# A helical minibinder for CI repressor

The surface at issue on CI repressor, from Alphaproteobacteria, is a patchwork of short helices and loops bearing both charged and nonpolar side chains. The binder is an 89-residue design with two helices. All structures and outcomes here are computed, and none has been measured in an experiment.

Target sequence: MSNSENIAREALREAKKAVGTVKLAQGLGIRSQAVSGWYMVPPRRVLDVERLSGVPRWRLRPDLYPSPEAAA

Starting binder: NRRIRLVQRRLRRLELLMRRINRRIGLLIQYANERNTTLGAGGGAAAAAQAAIRALQRLRLRVTDYFDERIDKYDELLLKMEQEEQQQQ

Structure prediction before any mutation:
């Protein structure tokens, strides 16, 4: 498992823990079973999950969003 | 409702297929890591094994993204169908 995959999976776990899987799914307009089954946050959901959970996009999907330090 | 059950079955099959594919990719990565460790750090065989591992990791990301997009679309459809059925009852 790549380092970015490890980060992304941990970030998803933190988002679920911070908000609750049911409340996260409600905020996204999808069933909780979809959120429960995610391997990583899907690309089109990253910004919404960041907004709902406070977990930043560069942690949710480091493969898609550079961290502020790396982009600087 | 028969239509809802058909969509539910299709959604479950997509989830199972994605997990099966990603599990097989994970086994290939584990095998490549074990071979790389056994062969040691020397030569082009180690570099080839590392390249294969990175390619398999990228494949797993692409497979996951492909299936999650389709699963999300079916999940949204299922939610709408369930809401429509309850309004008719």
């Amino acid at each position: 498992m790549s380092n970015s995959e490890n980060i992304a999976r941990e970030a998803l776990r933190e988002a679920k823990k911070a908000v609750g899987t049911v409340k996260l799914a409600q905020g996204l307009g999808i069933r909780s079973q979809a959120v429960s089954g995610w391997y990583m946050v899907p690309p089109r959901r990253v910004l919404d999950v960041e907004r709902l959970s406070g977990v930043p996009r560069w942690r949710l999907r480091p493969d898609l969003y550079p961290s502020p330090e790396a982009a600087a | 409702n028969r239509r809802i059950r058909l969509v539910q079955r299709r959604l479950r099959r997509l989830e199972l297929l994605m997990r099966r594919i990603n599990r097989r990719i994970g086994l290939l990565i584990q095998y490549a890591n074990e071979r790389n460790t056994t062969l040691g750090a020397g030569g082009g065989a180690a570099a080839a094994a590392q390249a294969a591992i990175r390619a398999l990791q990228r494949l797993r990301l692409r497979v996951t993204d492909y299936f999650d997009e389709r699963i999300d679309k079916y999940d949204e459809l299922l939610l709408k169908m369930e809401q429509e059925e309850q309004q008719q009852q």

Each candidate is made from the best design so far, the parent sequence, and compared with it. The starting binder has no reliably predicted position on the target, so its contacts cannot be assigned.

## The binder's second helix

What happens on changing binder arginine 60 to tyrosine and lysine 73 to tyrosine?

Result: Predicted binding is reduced. With aromatic rings in place of these positive charges the binder still finds no settled position, so contacts offer no explanation.

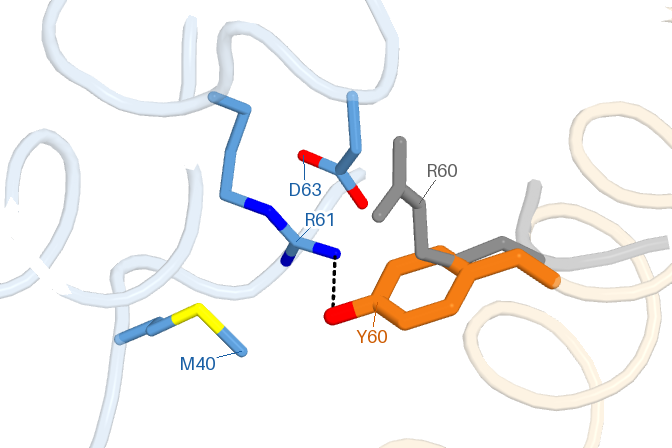
Arginine 60 to tyrosine near target Met40, Arg61 and Asp63, with the old binder overlaid on the new pose (old side chain gray, new orange, target blue). Only one of the repeated predictions is pictured each time, with dashes for its possible hydrogen bonds; the discussion ignores those that don't recur across predictions.

What about leucine 61 to phenylalanine with glutamate 76 to leucine?

Result: This pair reduces predicted binding. The placement stays uncertain, and neither change can be singled out.

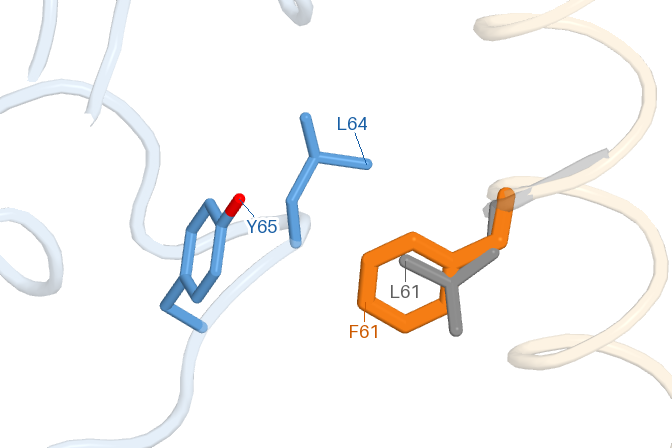
Leucine 61 to phenylalanine near target Leu64 and Tyr65, with the old binder overlaid on the new pose.

How does arginine 60 to phenylalanine fare alongside glutamate 76 to glycine?

Result: Predicted binding is reduced, again without a dependable pose. Glycine tends to loosen helices, which may contribute.

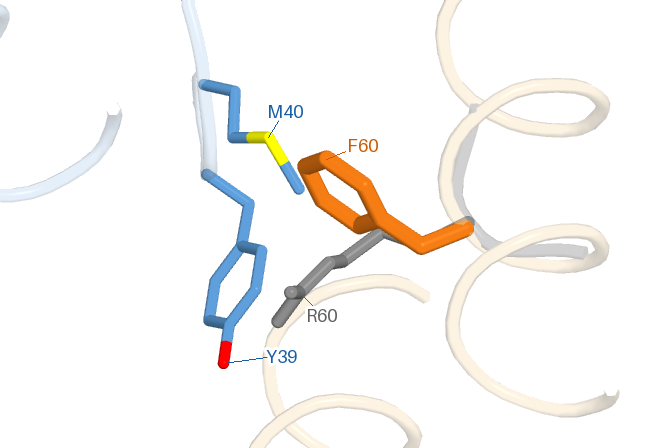
Arginine 60 to phenylalanine near target Tyr39 and Met40, with the old binder overlaid on the new pose.

Does it matter if leucine 61 changes to isoleucine, its isomer?

Result: Predicted binding is greatly improved, and this becomes the parent sequence. The binder now has a defined pose, with Ile61 against target Glu5 and Met40. Isoleucine branches closer to the backbone than leucine, so shape is the likely difference.

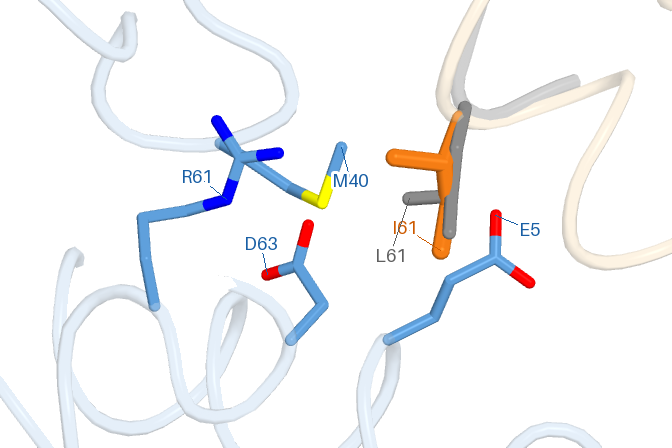
Leucine 61 to isoleucine, with target Glu5, Met40, Arg61 and Asp63.

## Facing the target's Trp38 and arginines

Binder Asp68 rests on target Pro42, Asp72 forms a salt bridge with target Arg45, and Leu28 has no lasting contact. What follows from leucine 28 to arginine, aspartate 68 to glutamine and aspartate 72 to glutamate?

Result: Predicted binding is improved, and all three changes are kept. Gln68 lies against target Trp38 and hydrogen-bonds to the backbone of Tyr39 and Met40. Glu72 retains the salt bridge, while Arg28 makes no steady contact. Glutamine's longer reach and amide group plausibly help, though its share is not isolated.

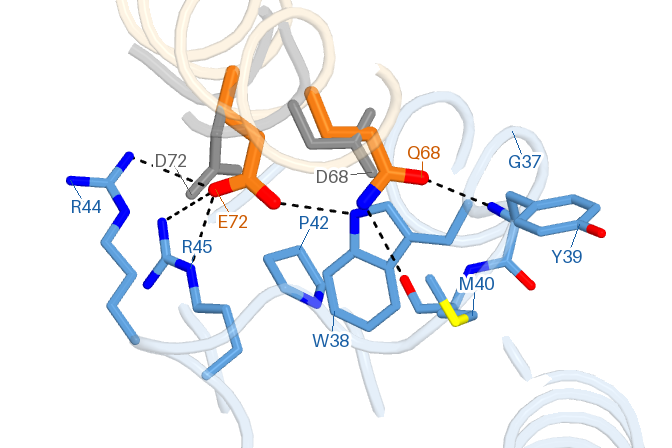
Aspartate 68 to glutamine and aspartate 72 to glutamate, with target Trp38, Tyr39, Met40, Pro42 and Arg45.

Given those contacts with the target's backbone and Arg45, what comes of glutamine 68 to asparagine and glutamate 72 to threonine?

Result: Predicted binding is sharply reduced, and the pose becomes uncertain. Asparagine may be too short to reach the backbone, and threonine has no charge to offer Arg45.

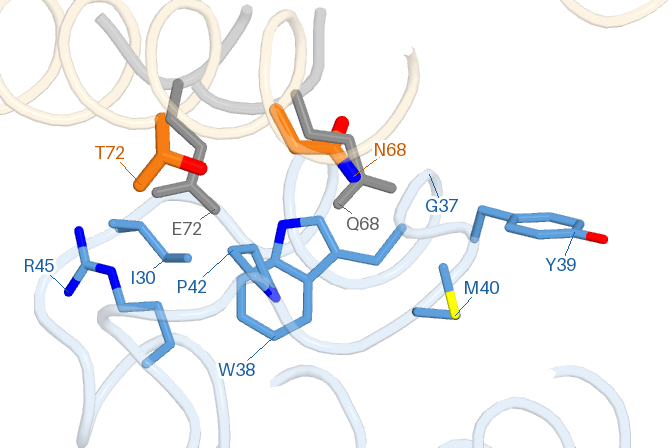
Glutamine 68 to asparagine and glutamate 72 to threonine, with target Trp38, Tyr39, Met40 and Arg45.

Binder Ile61 touches target Glu5 and Met40. Asp65 meets target Pro43 and pairs with Arg61, close to the like-charged Asp63, while Glu82 pairs with target Arg31. What of isoleucine 61 to phenylalanine, aspartate 65 to glutamine and glutamate 82 to alanine?

Result: Predicted binding is greatly reduced, with no reliable placement. The added bulk, the missing salt bridges or both could outweigh any relief from repulsion near Asp63.

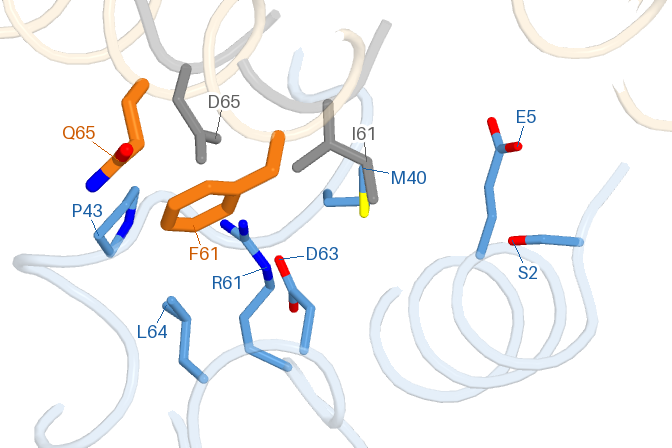
Isoleucine 61 to phenylalanine and aspartate 65 to glutamine, with target Glu5, Met40, Pro43, Arg61 and Asp63.

Binder Glu72 pairs with target Arg45, and Leu79 lies on target Ile30 and Arg31. What do glutamate 72 to aspartate and leucine 79 to methionine do?

Result: Together they reduce predicted binding. Asp72 bridges to both Arg44 and Arg45, and Met79 adds target Gly29 to its neighbours, but binder Leu78 loses touch with Arg31. That loss may matter; new contacts alone do not ensure a gain.

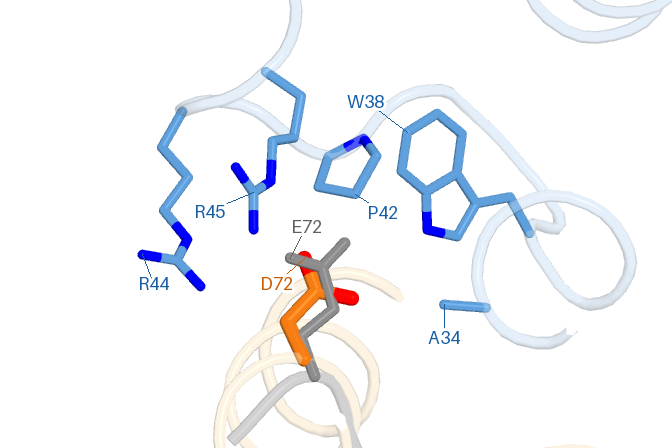
Glutamate 72 to aspartate, with target Trp38, Pro42, Arg44 and Arg45.

## The binder's loop and its surroundings

Binder Gly43, in the loop, has no steady contact, and Gln57 sits against target Ser2. What about glycine 43 to serine with glutamine 57 to lysine?

Result: Predicted binding is essentially unchanged, and the parent sequence stands. Ser43 gains no contact and Lys57 only grazes target Ser2 and Glu5, suggesting a tolerant rim.

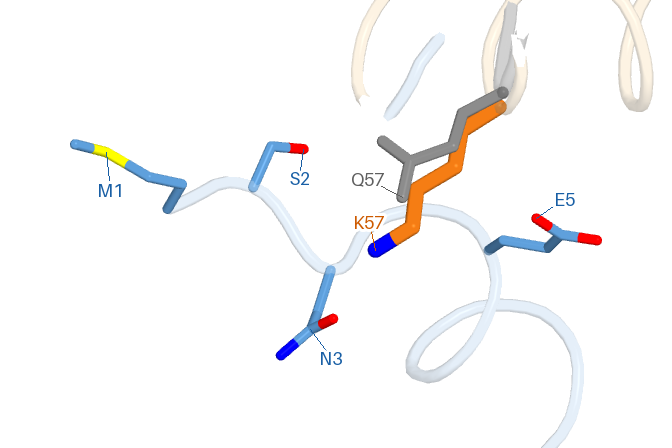
Glutamine 57 to lysine, with target Met1, Ser2, Asn3 and Glu5.

Binder Thr38, in the first helix, makes no lasting contact. What is the effect of threonine 38 to arginine?

Result: Predicted binding is about unchanged, and the change is not kept. Arg38 likewise finds no partner on the target.

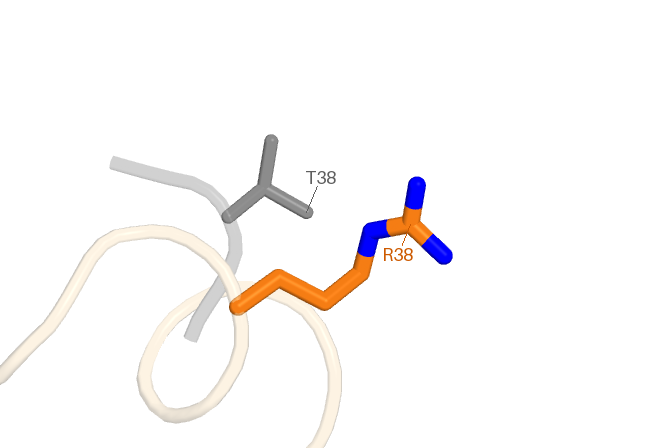
Threonine 38 to arginine, with no target residue near enough to draw.

## Charged and nonpolar contacts along the second helix

Binder Glu72 has its salt bridge with target Arg45. What happens with glutamate 72 to valine alone?

Result: Predicted binding is reduced. Val72 nestles against target Trp38, and binder Arg60 gains a hydrogen bond to target Tyr39, but these apparently fail to repay the lost charge pair.

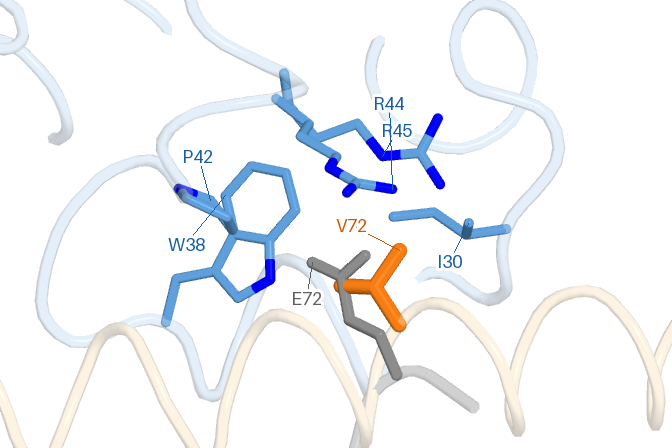
Glutamate 72 to valine, with target Ile30, Trp38, Pro42, Arg44 and Arg45.

Binder Ile61 lies against target Glu5 and Met40. How does isoleucine 61 to glutamine compare?

Result: Predicted binding is greatly reduced. Gln61 still touches Met40 and both contacts and hydrogen-bonds to target Asp63, but it leaves Glu5. Since leucine also fares poorly here, the site seems to need isoleucine's shape as well as its nonpolar character.

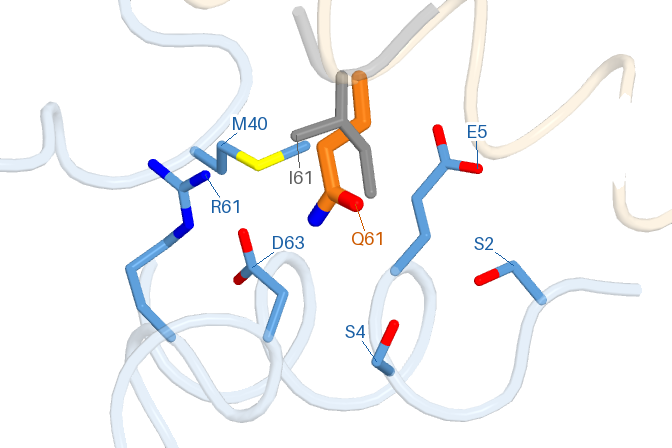
Isoleucine 61 to glutamine, with target Glu5, Met40, Arg61 and Asp63.

Binder Leu78 and Leu79 both lean on target Arg31, and Leu79 also on Ile30. What comes of leucine 78 to tryptophan and leucine 79 to tyrosine?

Result: The pair reduces predicted binding. Both rings meet Arg31, but the Ile30 contact disappears. Broad, rigid rings may fit this loop less well than leucines.

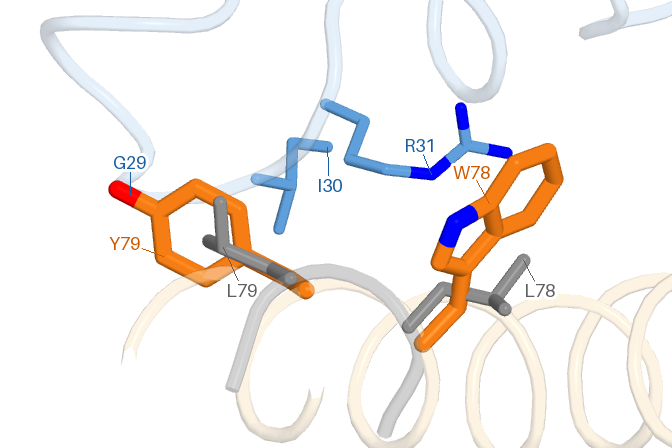
Leucine 78 to tryptophan and leucine 79 to tyrosine, with target Gly29, Ile30 and Arg31.

Binder Glu76, like Glu72, pairs with target Arg45, while Ile61 meets target Glu5 and Met40. What of isoleucine 61 to tyrosine, glutamate 72 to leucine and glutamate 76 to glutamine?

Result: Predicted binding is steeply reduced, and no clear pose survives. Crowding at position 61 and removal of both charges are each plausible causes.

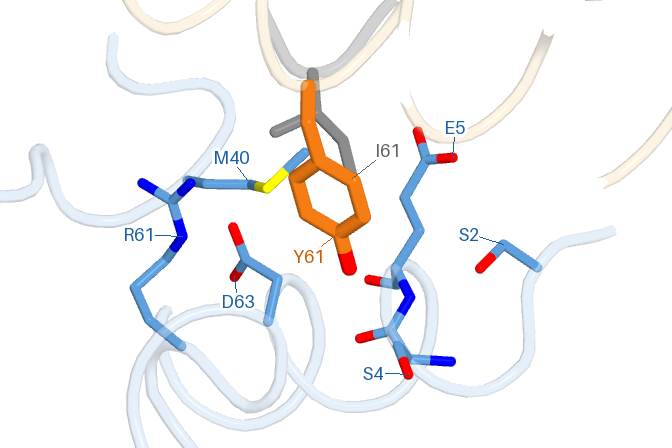
Isoleucine 61 to tyrosine, with target Ser2, Glu5, Met40, Arg61 and Asp63.

Suppose Ile61 stays and only those partners of target Arg45 change: what follows from glutamate 72 to tyrosine and glutamate 76 to leucine?

Result: Here too predicted binding is greatly reduced and the placement uncertain. The target's positive patch probably needs acidic partners, though the added bulk may also hurt.

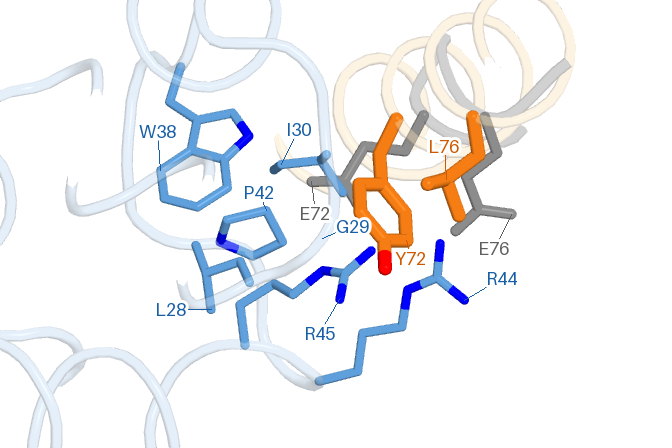
Glutamate 72 to tyrosine and glutamate 76 to leucine near target Trp38, Arg44 and Arg45, with the candidate overlaid on the earlier pose.

## The binder's first helix

Neither Gln8 nor Asn22 of the binder steadily touches the target. What do glutamine 8 to glutamate and asparagine 22 to histidine bring?

Result: Predicted binding is improved, and both changes enter the parent sequence. His22 settles against target Tyr39, binder Arg60 now rests on target Glu5, and Glu8 has no steady contact. Contact between the histidine and tyrosine rings is a plausible benefit, but neither change is tested alone.

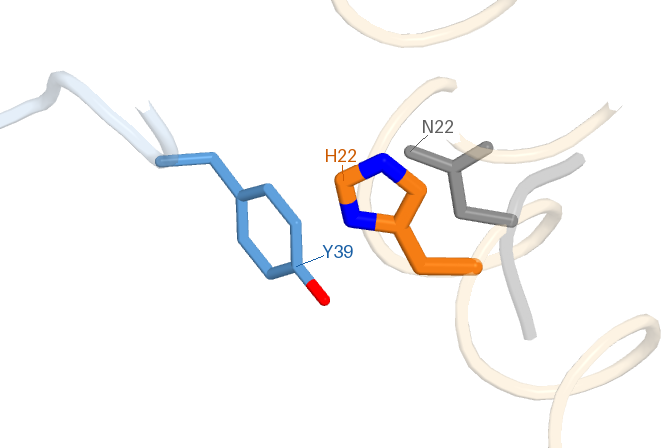
Asparagine 22 to histidine, with target Tyr39.

Binder Leu11 just brushes target Arg31. What happens on changing leucine 11 to alanine?

Result: Predicted binding is effectively unchanged, so the parent sequence stays. Ala11 loses the glancing contact, which seems to contribute little.

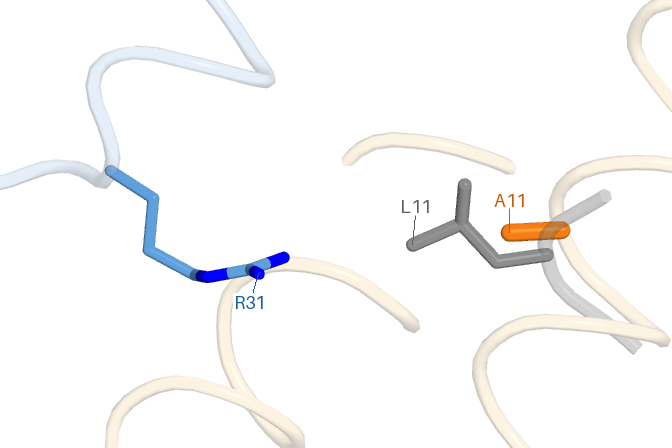
Leucine 11 to alanine, with target Arg31.

## What this target wants

The best design carries Glu8, His22, Arg28, Ile61, Gln68 and Glu72 as its changes. Its predicted binding is greatly improved over the start, and its interface is modelled with confidence.

Final binder: NRRIRLVERRLRRLELLMRRIHRRIGLRIQYANERNTTLGAGGGAAAAAQAAIRALQRLRIRVTDYFQERIEKYDELLLKMEQEEQQQQ

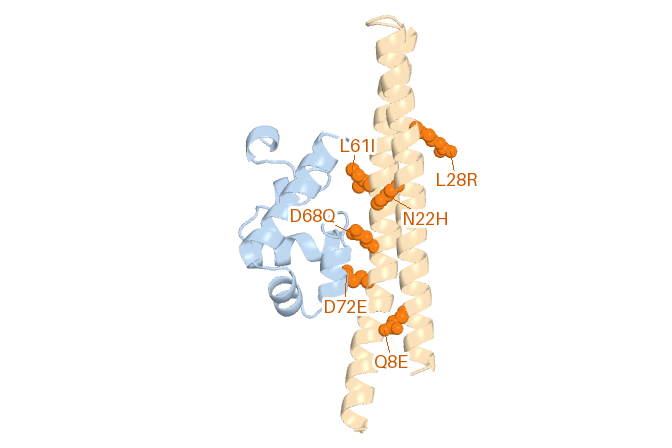
The whole final complex, with the target pale blue, the binder pale orange and side chains that differ from the start as orange spheres.

The predictions favor an interface carried by the binder's second helix. The clearest preference is for compact, branched isoleucine at position 61, against target Glu5, Met40 and Asp63. Nearby, binder Arg60 forms a salt bridge with target Glu5, Thr64 touches target Tyr39 and Met40, and Asp65 pairs with target Arg61. Position 68 appears to suit an amide long enough to reach the target backbone at Tyr39 and Met40, and His22 adds a ring from the first helix beside that tyrosine.

Farther along, the predictions favor acids facing the target's arginines: Glu72 and Glu76 for Arg44 and Arg45, and Asp75 and Glu82 for Arg31, on which binder Leu78 and Leu79 also rest. Several of these preferences come only from grouped changes or modelled contacts, and are less certain than the one for Ile61.

The predictions argue against leucine or glutamine at binder position 61 and against removing the acid at 72. More tentatively, they disfavor aromatic rings at 61, 78 and 79, a shorter side chain at 68, and an uncharged residue at 76.